Swapping side chains in a minibinder against PilT

A tryptophan on a helix was the landmark of this site on the twitching motility protein PilT from Chloroflexota. Near it lay a hydrophobic patch of tyrosine, valine and leucine, with acidic side chains and loops around the edges. All structures and outcomes here came from computational prediction, and none was tested by experiment.

Target sequence: MANYIVDASIVIEYLITGPYTPNVQAFFNQITNADRLTVPEFCLLECTNVIWKQVRFSGMSRGDAEELLWVLRTLKLRRAPMKRLLDRALDIALNNTLAVYDSGYVALALHYGYPLISIDQPQIRAATAEGVTLIPVSHFK

Starting binder, 78 residues: MTRKELLKAILKTLKENGLDVDFTEEQAESILNNFTIVPDDDDDDDDDDYVTYRVPYKDPSHPHYAIRTVSVRVPKED

Predicted structure:
Amino acid sequence: MANYIVDASIVIEYLITGPYTPNVQAFFNQITNADRLTVPEFCLLECTNVIWKQVRFSGMSRGDAEELLWVLRTLKLRRAPMKRLLDRALDIALNNTLAVYDSGYVALALHYGYPLISIDQPQIRAATAEGVTLIPVSHFK
Amino acid sequence: MTRKELLKAILKTLKENGLDVDFTEEQAESILNNFTIVPDDDDDDDDDDYVTYRVPYKDPSHPHYAIRTVSVRVPKED
Repeated sequence: MANYIVDASIVIEYLITGPYTPNVQAFFNQITNADRLTVPEFCLLECTNVIWKQVRFSGMSRGDAEELLWVLRTLKLRRAPMKRLLDRALDIALNNTLAVYDSGYVALALHYGYPLISIDQPQIRAATAEGVTLIPVSHFK
Repeated sequence: MTRKELLKAILKTLKENGLDVDFTEEQAESILNNFTIVPDDDDDDDDDDYVTYRVPYKDPSHPHYAIRTVSVRVPKED
């Protein structure tokens, strides 16, 4: 049984084609029913905002956005409450000049002792500075 | 409905839609491992002999979206 903290960038790369989509697909292909993917409780809303930007700025139709949202809602993600981690997330954000939403993933990884999967470079740098175990997405092929 | 029956129905539907056969079994197993698949109760068709599931699948031919959905019809058994 493997446990991972998964950044929104990984979820989005799975849903919307990008340069790391093959690596992210390989990551999900190895996930079994015994494994757990954990995200902060706000992750789904963060991903929904990305989908909205696809409609507004990238020509995605409303129908396609609704389809992706449906897929996102059915993805097996354990949503972790963040109320008790707000102080840590703020400290990480201030210490690393990182957005609070990105720092929440780092705080969650520290809290559970789980490795973080991400393609967001500022988040990766902050996670490294905070001593989080990172697995490079390029590891999955 | 069993996982094996759903897997078989997914593979059949992907093949019938001309999707990439070379990795359809891997797609179907990955789908069942990563997604919660439940019957689609919004299907208002008059065919009471089938249950319809809405199932995510990988679409490598789409220029922008890596995941799409397909309707999978499974005969009611029992």

The binder's second helix and the loop after it ran along target F28 to T32 and T74 to K76. Its strands covered target W70 and V71, and the loop between them reached target L15, T17 and M60. Each trial was compared with the working design, the best so far. Swapped residues always belong to the binder, and the partners they touch belong to the target.

Trial 1. F35E put a carboxylate in the loop after the second helix, where the phenyl ring had rested against target Y14, V71, T74 and L75. The swap was predicted to diminish binding sharply, and the variant could not be placed with confidence. A charge probably paid heavily for shedding water in this largely nonpolar pocket.

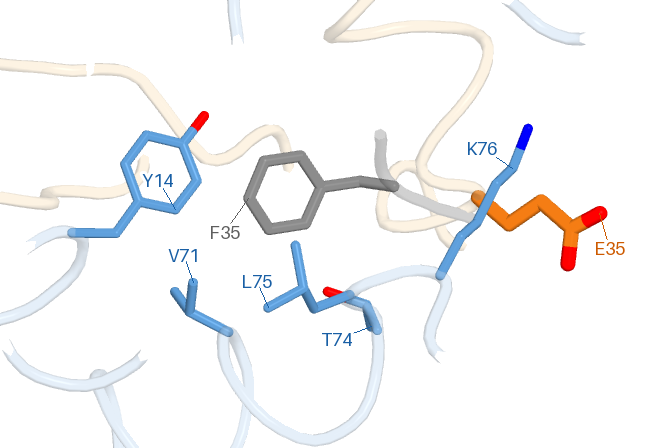
F35E laid onto the earlier pose near target Y14, V71, T74 and L75, with the old side chain gray, the new one orange and target residues blue. Dashes in these pictures mark polar contacts in a single prediction; the text goes by what most predictions agree on, which may be fewer bonds.

Trial 2. Y65M replaced a tyrosine in the loop between the strands that had leaned on target M60 and D64. Computed binding went up, and this became the working design. The methionine lay against target D64, E67 and L68, while binder R68 lost its salt bridge to D64. A flexible, nonpolar chain may have fitted along this helix better than a rigid ring.

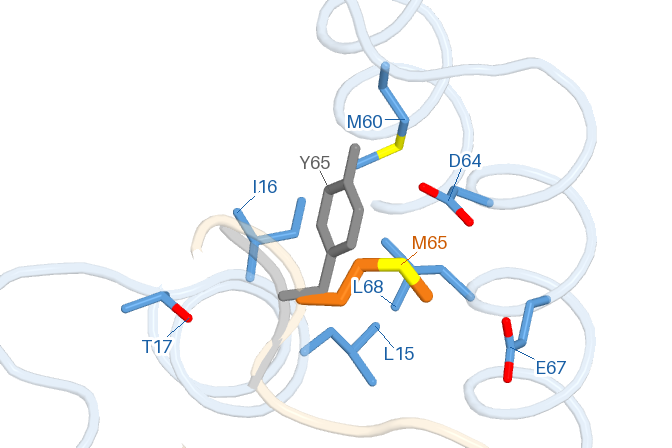
Y65M among target M60, D64, E67 and L68.

Trial 3. S30N, F35Q, V55R and P63M came together. S30 had hydrogen-bonded to target N29 and the F28 backbone, F35 had filled the Y14 pocket, and V55 and P63 had only grazed W70 and T17, respectively. The variant was expected to be a much weaker binder, with no reliable placement. Losing the ring at 35 was a plausible cause, though the swaps could not be separated.

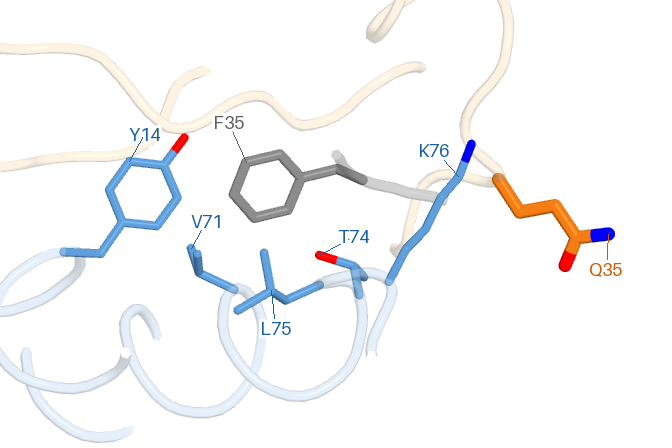
F35Q laid onto the earlier pose beside target Y14, V71, T74 and L75.

Trial 4. S30T, N33S, R54M and K58N altered the second helix and first strand. S30 had bonded to target F28 and N29, N33 to the I31 backbone, and R54 and K58 had lain against W70 and Q25, respectively. The set was computed to be strongly unfavorable. No trustworthy complex emerged, so contacts could not show which swap mattered.

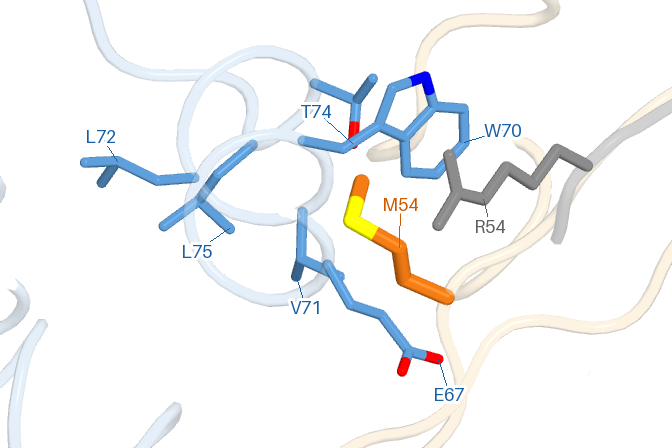
R54M laid onto the earlier pose near target E67, W70 and V71.

Trial 5. The swaps were P56Y, H64F, I67W and T69S. P56 had touched target W70, H64 had made backbone hydrogen bonds with T17, I67 had sat against Y14 and V71, and T69 had bonded to E67 and touched W70. Computed binding fell steeply, and the binder's position became uncertain. The large new rings may have crowded the interface.

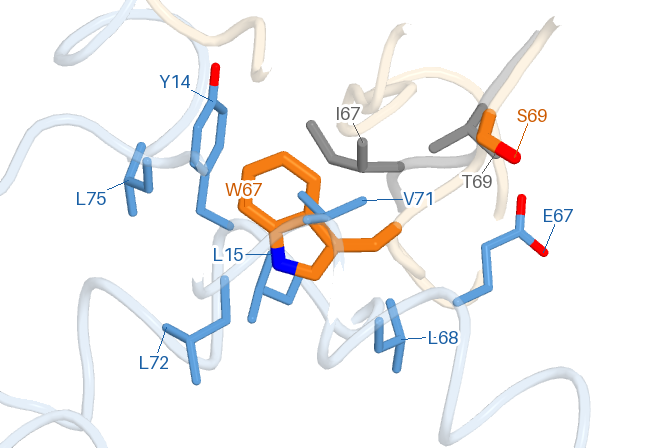
I67W and T69S laid onto the earlier pose near target Y14, L15, E67 and V71.

Trial 6. I67Y alone changed the second-strand isoleucine that met target Y14 and V71. It was predicted to diminish binding greatly, leaving no dependable pose. The space there was probably too tight for a phenol ring, which would also fit the result of the set containing tryptophan.

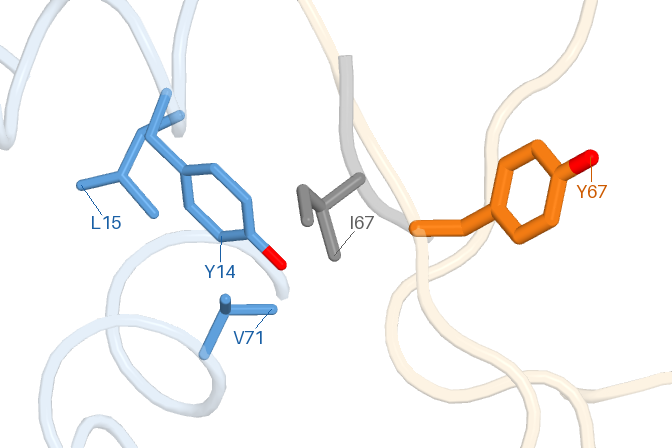
I67Y beside target Y14, L15 and V71.

Trial 7. R3D, S30G, K58P and H64R were combined. R3 had brushed target N33, S30 had bonded to F28 and N29, K58 had touched Q25, and H64 had paired with the T17 backbone. Computed binding stayed about level, and the set was not kept. D3 and G30 held no lasting contact, and P58 only skimmed Q25. R64 kept the T17 bonds, bonded to the backbone of S58 and G59, and touched M60. Gains may have offset losses, or neither mattered much.

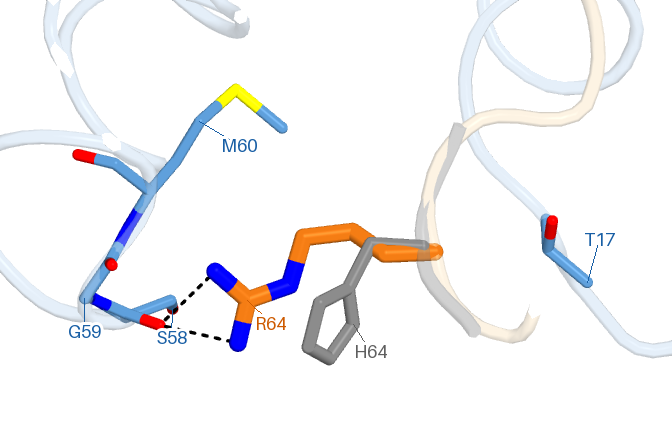
H64R with target T17, S58, G59 and M60.

Trial 8. I67A trimmed the side chain facing target Y14 and V71 to a methyl group. The result was expected to be a weaker binder. Alanine still reached Y14 and V71, and also L15, but presumably buried less nonpolar surface. Being too small here carried a milder predicted cost than the bulk of tyrosine.

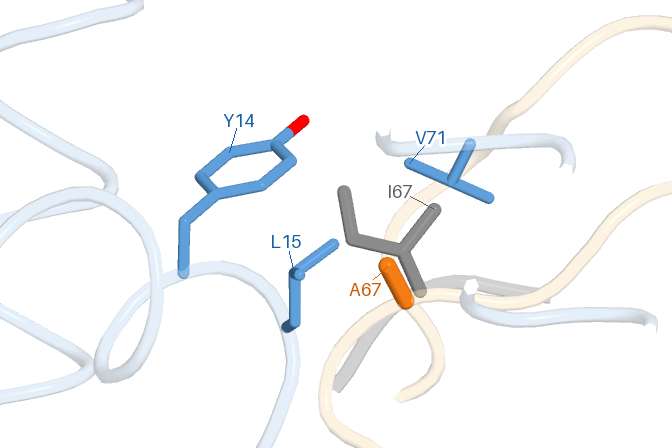
I67A beside target Y14, L15 and V71.

Trial 9. L32K, N34D, K58L and P63T were tried together. The L32 backbone had bonded to target K76, while N34 had nestled against F28 and I31 and bonded to the backbones of F28 and K76. K58 had touched Q25, and P63 had grazed T17. Computed binding dropped a long way, with no credible pose. Aspartate lacks asparagine's side-chain hydrogen-bond donor, which may have mattered at F28, but that swap was not isolated.

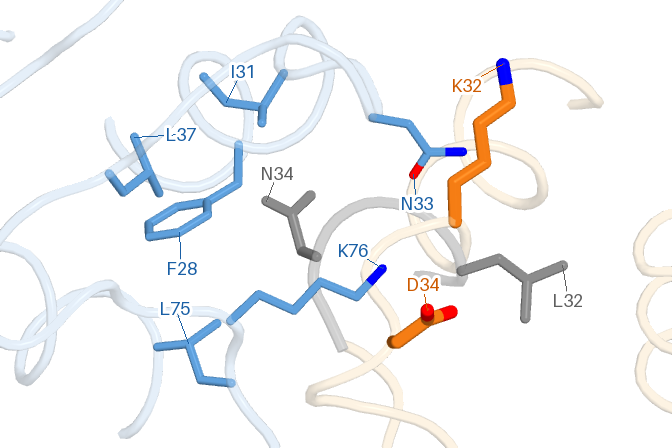
N34D and L32K laid onto the earlier pose near target F28, I31, L75 and K76.

Trial 10. H62Y changed a loop histidine in faint contact with target T17 and D64. It was computed to be roughly neutral and was not carried forward. Tyrosine leaned on D64 and hydrogen-bonded to it, but such a bond at the edge of an interface may do little more than replace one to water.

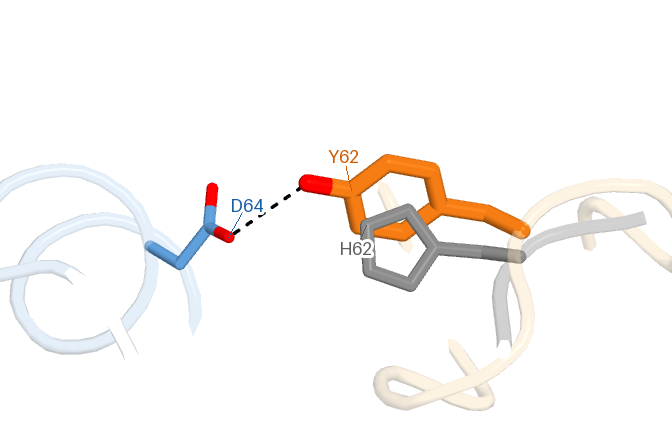
H62Y next to target D64.

Trial 11. The swaps were F35Y, R54H, P63Q and M65Q. F35 had occupied the pocket at target Y14, R54 had covered W70, P63 had grazed T17, and M65 had lain along D64, E67 and L68. A far weaker binder was expected, and its placement was unreliable. A hydroxyl crowding the pocket or an amide replacing methionine could each have contributed.

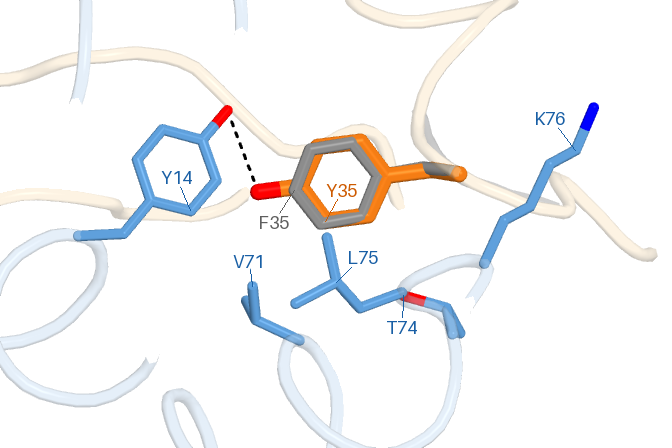
F35Y with target Y14, V71, T74 and L75.

Trial 12. H64R was tried by itself, at the loop position whose backbone paired with target T17. Predicted binding was essentially unchanged, so the working design stayed. Arginine preserved that pairing, bonded to the S58 backbone, and touched S58 and M60. The extra contacts may have only repaid the cost of ordering a long side chain.

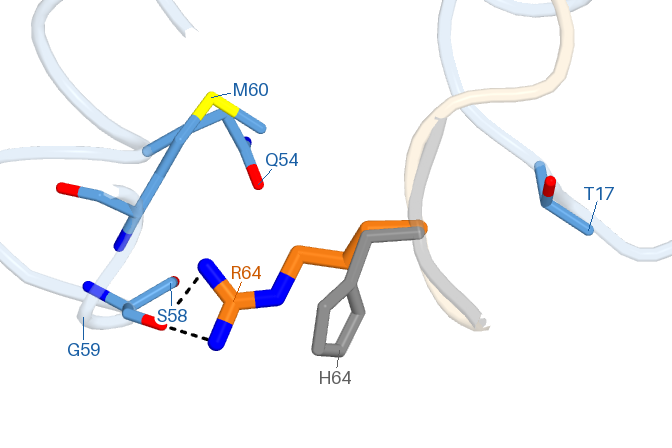
H64R near target T17, S58, G59 and M60.

Trial 13. N33S, N34D, T36S and A66V came as a set. N33 had met target I31 and T32, and N34 had met F28, I31 and K76. T36 and A66 had paired through their backbones with T74 and L15, respectively. The set was predicted to diminish binding severely, and no convincing complex formed. N33S and N34D had each appeared in an earlier set with a similar result, which raised suspicion without convicting either.

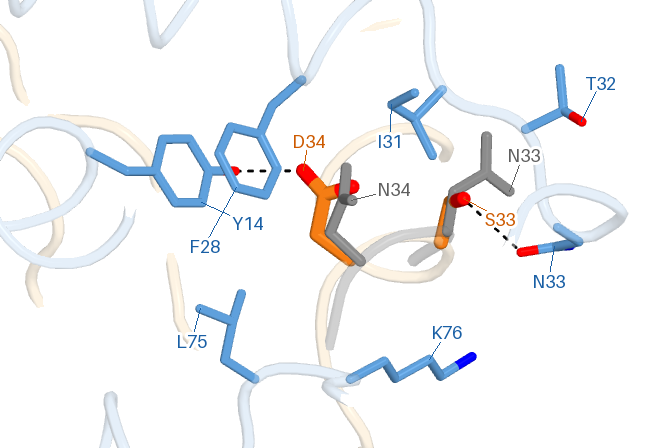
N34D and N33S near target F28, I31, T32 and K76.

Trial 14. N34L, F35H, A66L and R68Q were combined. N34 had bonded to target F28 and K76, F35 had filled the Y14 pocket, A66 had paired with L15, and R68 had formed a salt bridge with E67. Computed binding went down. L34 touched Y14, F28 and I31 but lost the F28 bond, H35 hydrogen-bonded to Y14 and T74, and Q68 scarcely reached E67. L66 pressed against I16, M60, D64 and L68, and the backbone bonds to T17 and L15 moved to binder M65 and I67. That slip, perhaps forced by the larger leucine, drew M65 off D64 and E67 and may have contributed to the loss.

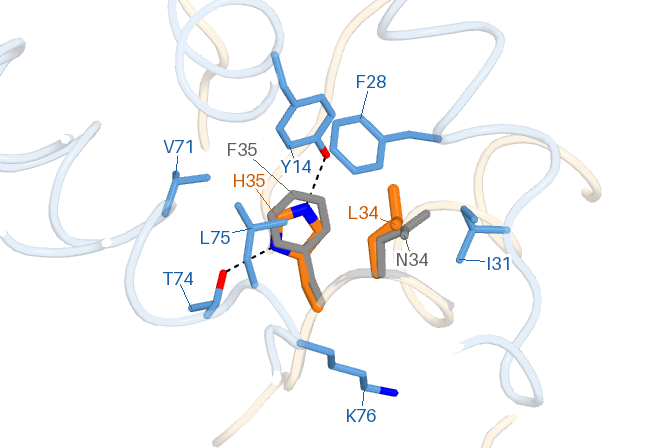
N34L and F35H among target Y14, F28, I31, T74 and L75.

Trial 15. The swaps were N33Y, P56I, H64L and M65N. N33 had met target I31 and T32, P56 had touched W70, H64 had paired with T17, and M65 had reached D64, E67 and L68. They were computed to be highly unfavorable, with no secure pose. As in trial 11, an amide had replaced the methionine, though other swaps again clouded the cause.

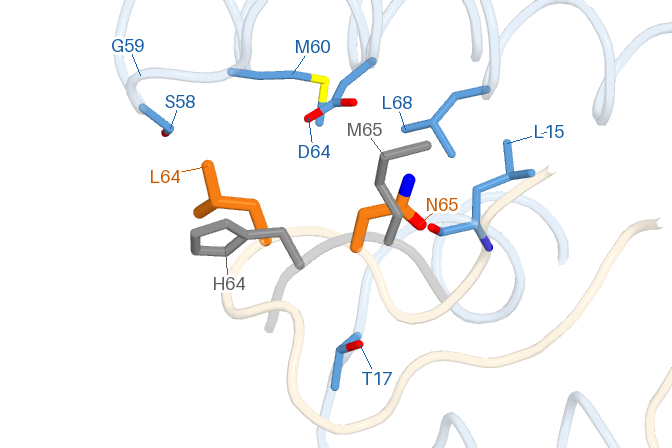
M65N and H64L near target T17, M60, D64 and L68.

Trial 16. N33Y, N34S, P63M and R68L came together. N33 and N34 had bonded to the backbones of target I31 and F28, respectively, P63 had grazed T17, and R68 had bridged to E67. This variant was expected to be a weaker binder. Y33 touched target T32 and N33, S34 kept only its backbone bond to K76, and L68 had no stable partner. M63 took over the T17 pairing from H64, and binder R3 came near the like-charged target K76. The lost polar contacts may have outweighed the new packing.

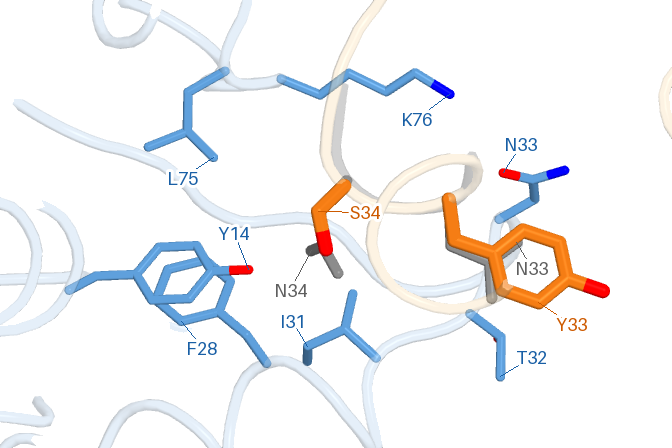
N34S and N33Y near target F28, I31, T32 and K76.

Trial 17. Q27N, F35H, H64R and I67L were combined. Q27, in the second helix, had made no lasting contact. F35 had touched target Y14, V71, T74 and L75, H64 had paired with T17, and I67 had met Y14 and V71. The set was predicted to boost binding and became the working design. N27 bonded to target N29, and H35 stayed against Y14, T74 and L75 while hydrogen-bonding to Y14 and T74. R64 added S58 and M60, L67 kept Y14 and V71, and binder R68 lost its salt bridge to E67. Histidine plausibly kept a ring's fit while satisfying nearby polar groups, but no single swap could be credited, and H64R alone had been neutral.

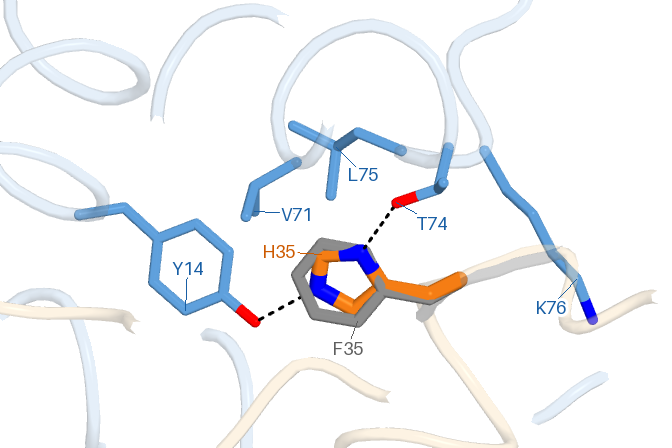
F35H with target Y14, V71, T74 and L75.

The best design overall came from trial 17 and carried Q27N, F35H, H64R, Y65M and I67L. It was expected to be a much stronger binder than the start, and its interface was predicted with confidence.

Final sequence: MTRKELLKAILKTLKENGLDVDFTEENAESILNNHTIVPDDDDDDDDDDYVTYRVPYKDPSHPRMALRTVSVRVPKED

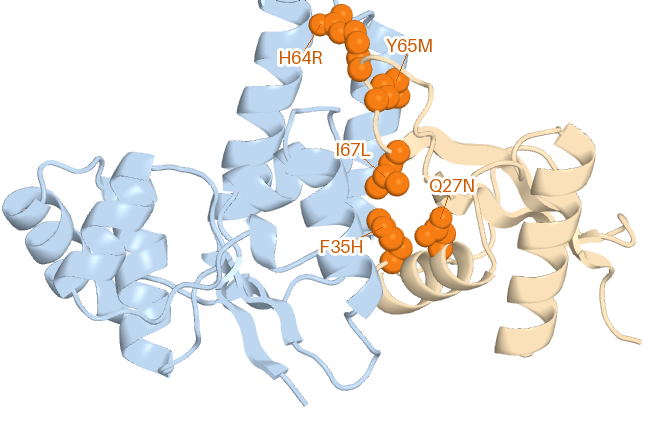
The whole final complex, with the target pale blue, the binder pale orange and the side chains that differ from the start as orange spheres.

For this target, the predictions favored filling the patch around Y14, V71 and L75 with side chains of closely matched size. Binder position 35 suited a compact ring, phenylalanine or histidine, and did not tolerate glutamate. Position 67 suited isoleucine or leucine, with alanine apparently too small and tyrosine too large. Methionine at 65, reaching target L68, gave the only predicted gain traced to a single swap.

Around that core, the favored designs kept asparagines at binder 33 and 34, arginine, proline and threonine at 54, 56 and 69 over target W70, and alanine at 66, although these were only varied in groups. They also kept backbone hydrogen bonds to target L15, T17, T74 and K76. Extra contacts from binder 62 and 64 brought little alone, and the salt bridges from binder R68 appeared dispensable. The predictions argued against a negative charge in the pocket, a bulky ring at 67, and sets of swaps that shifted the loop's pairing with target T17.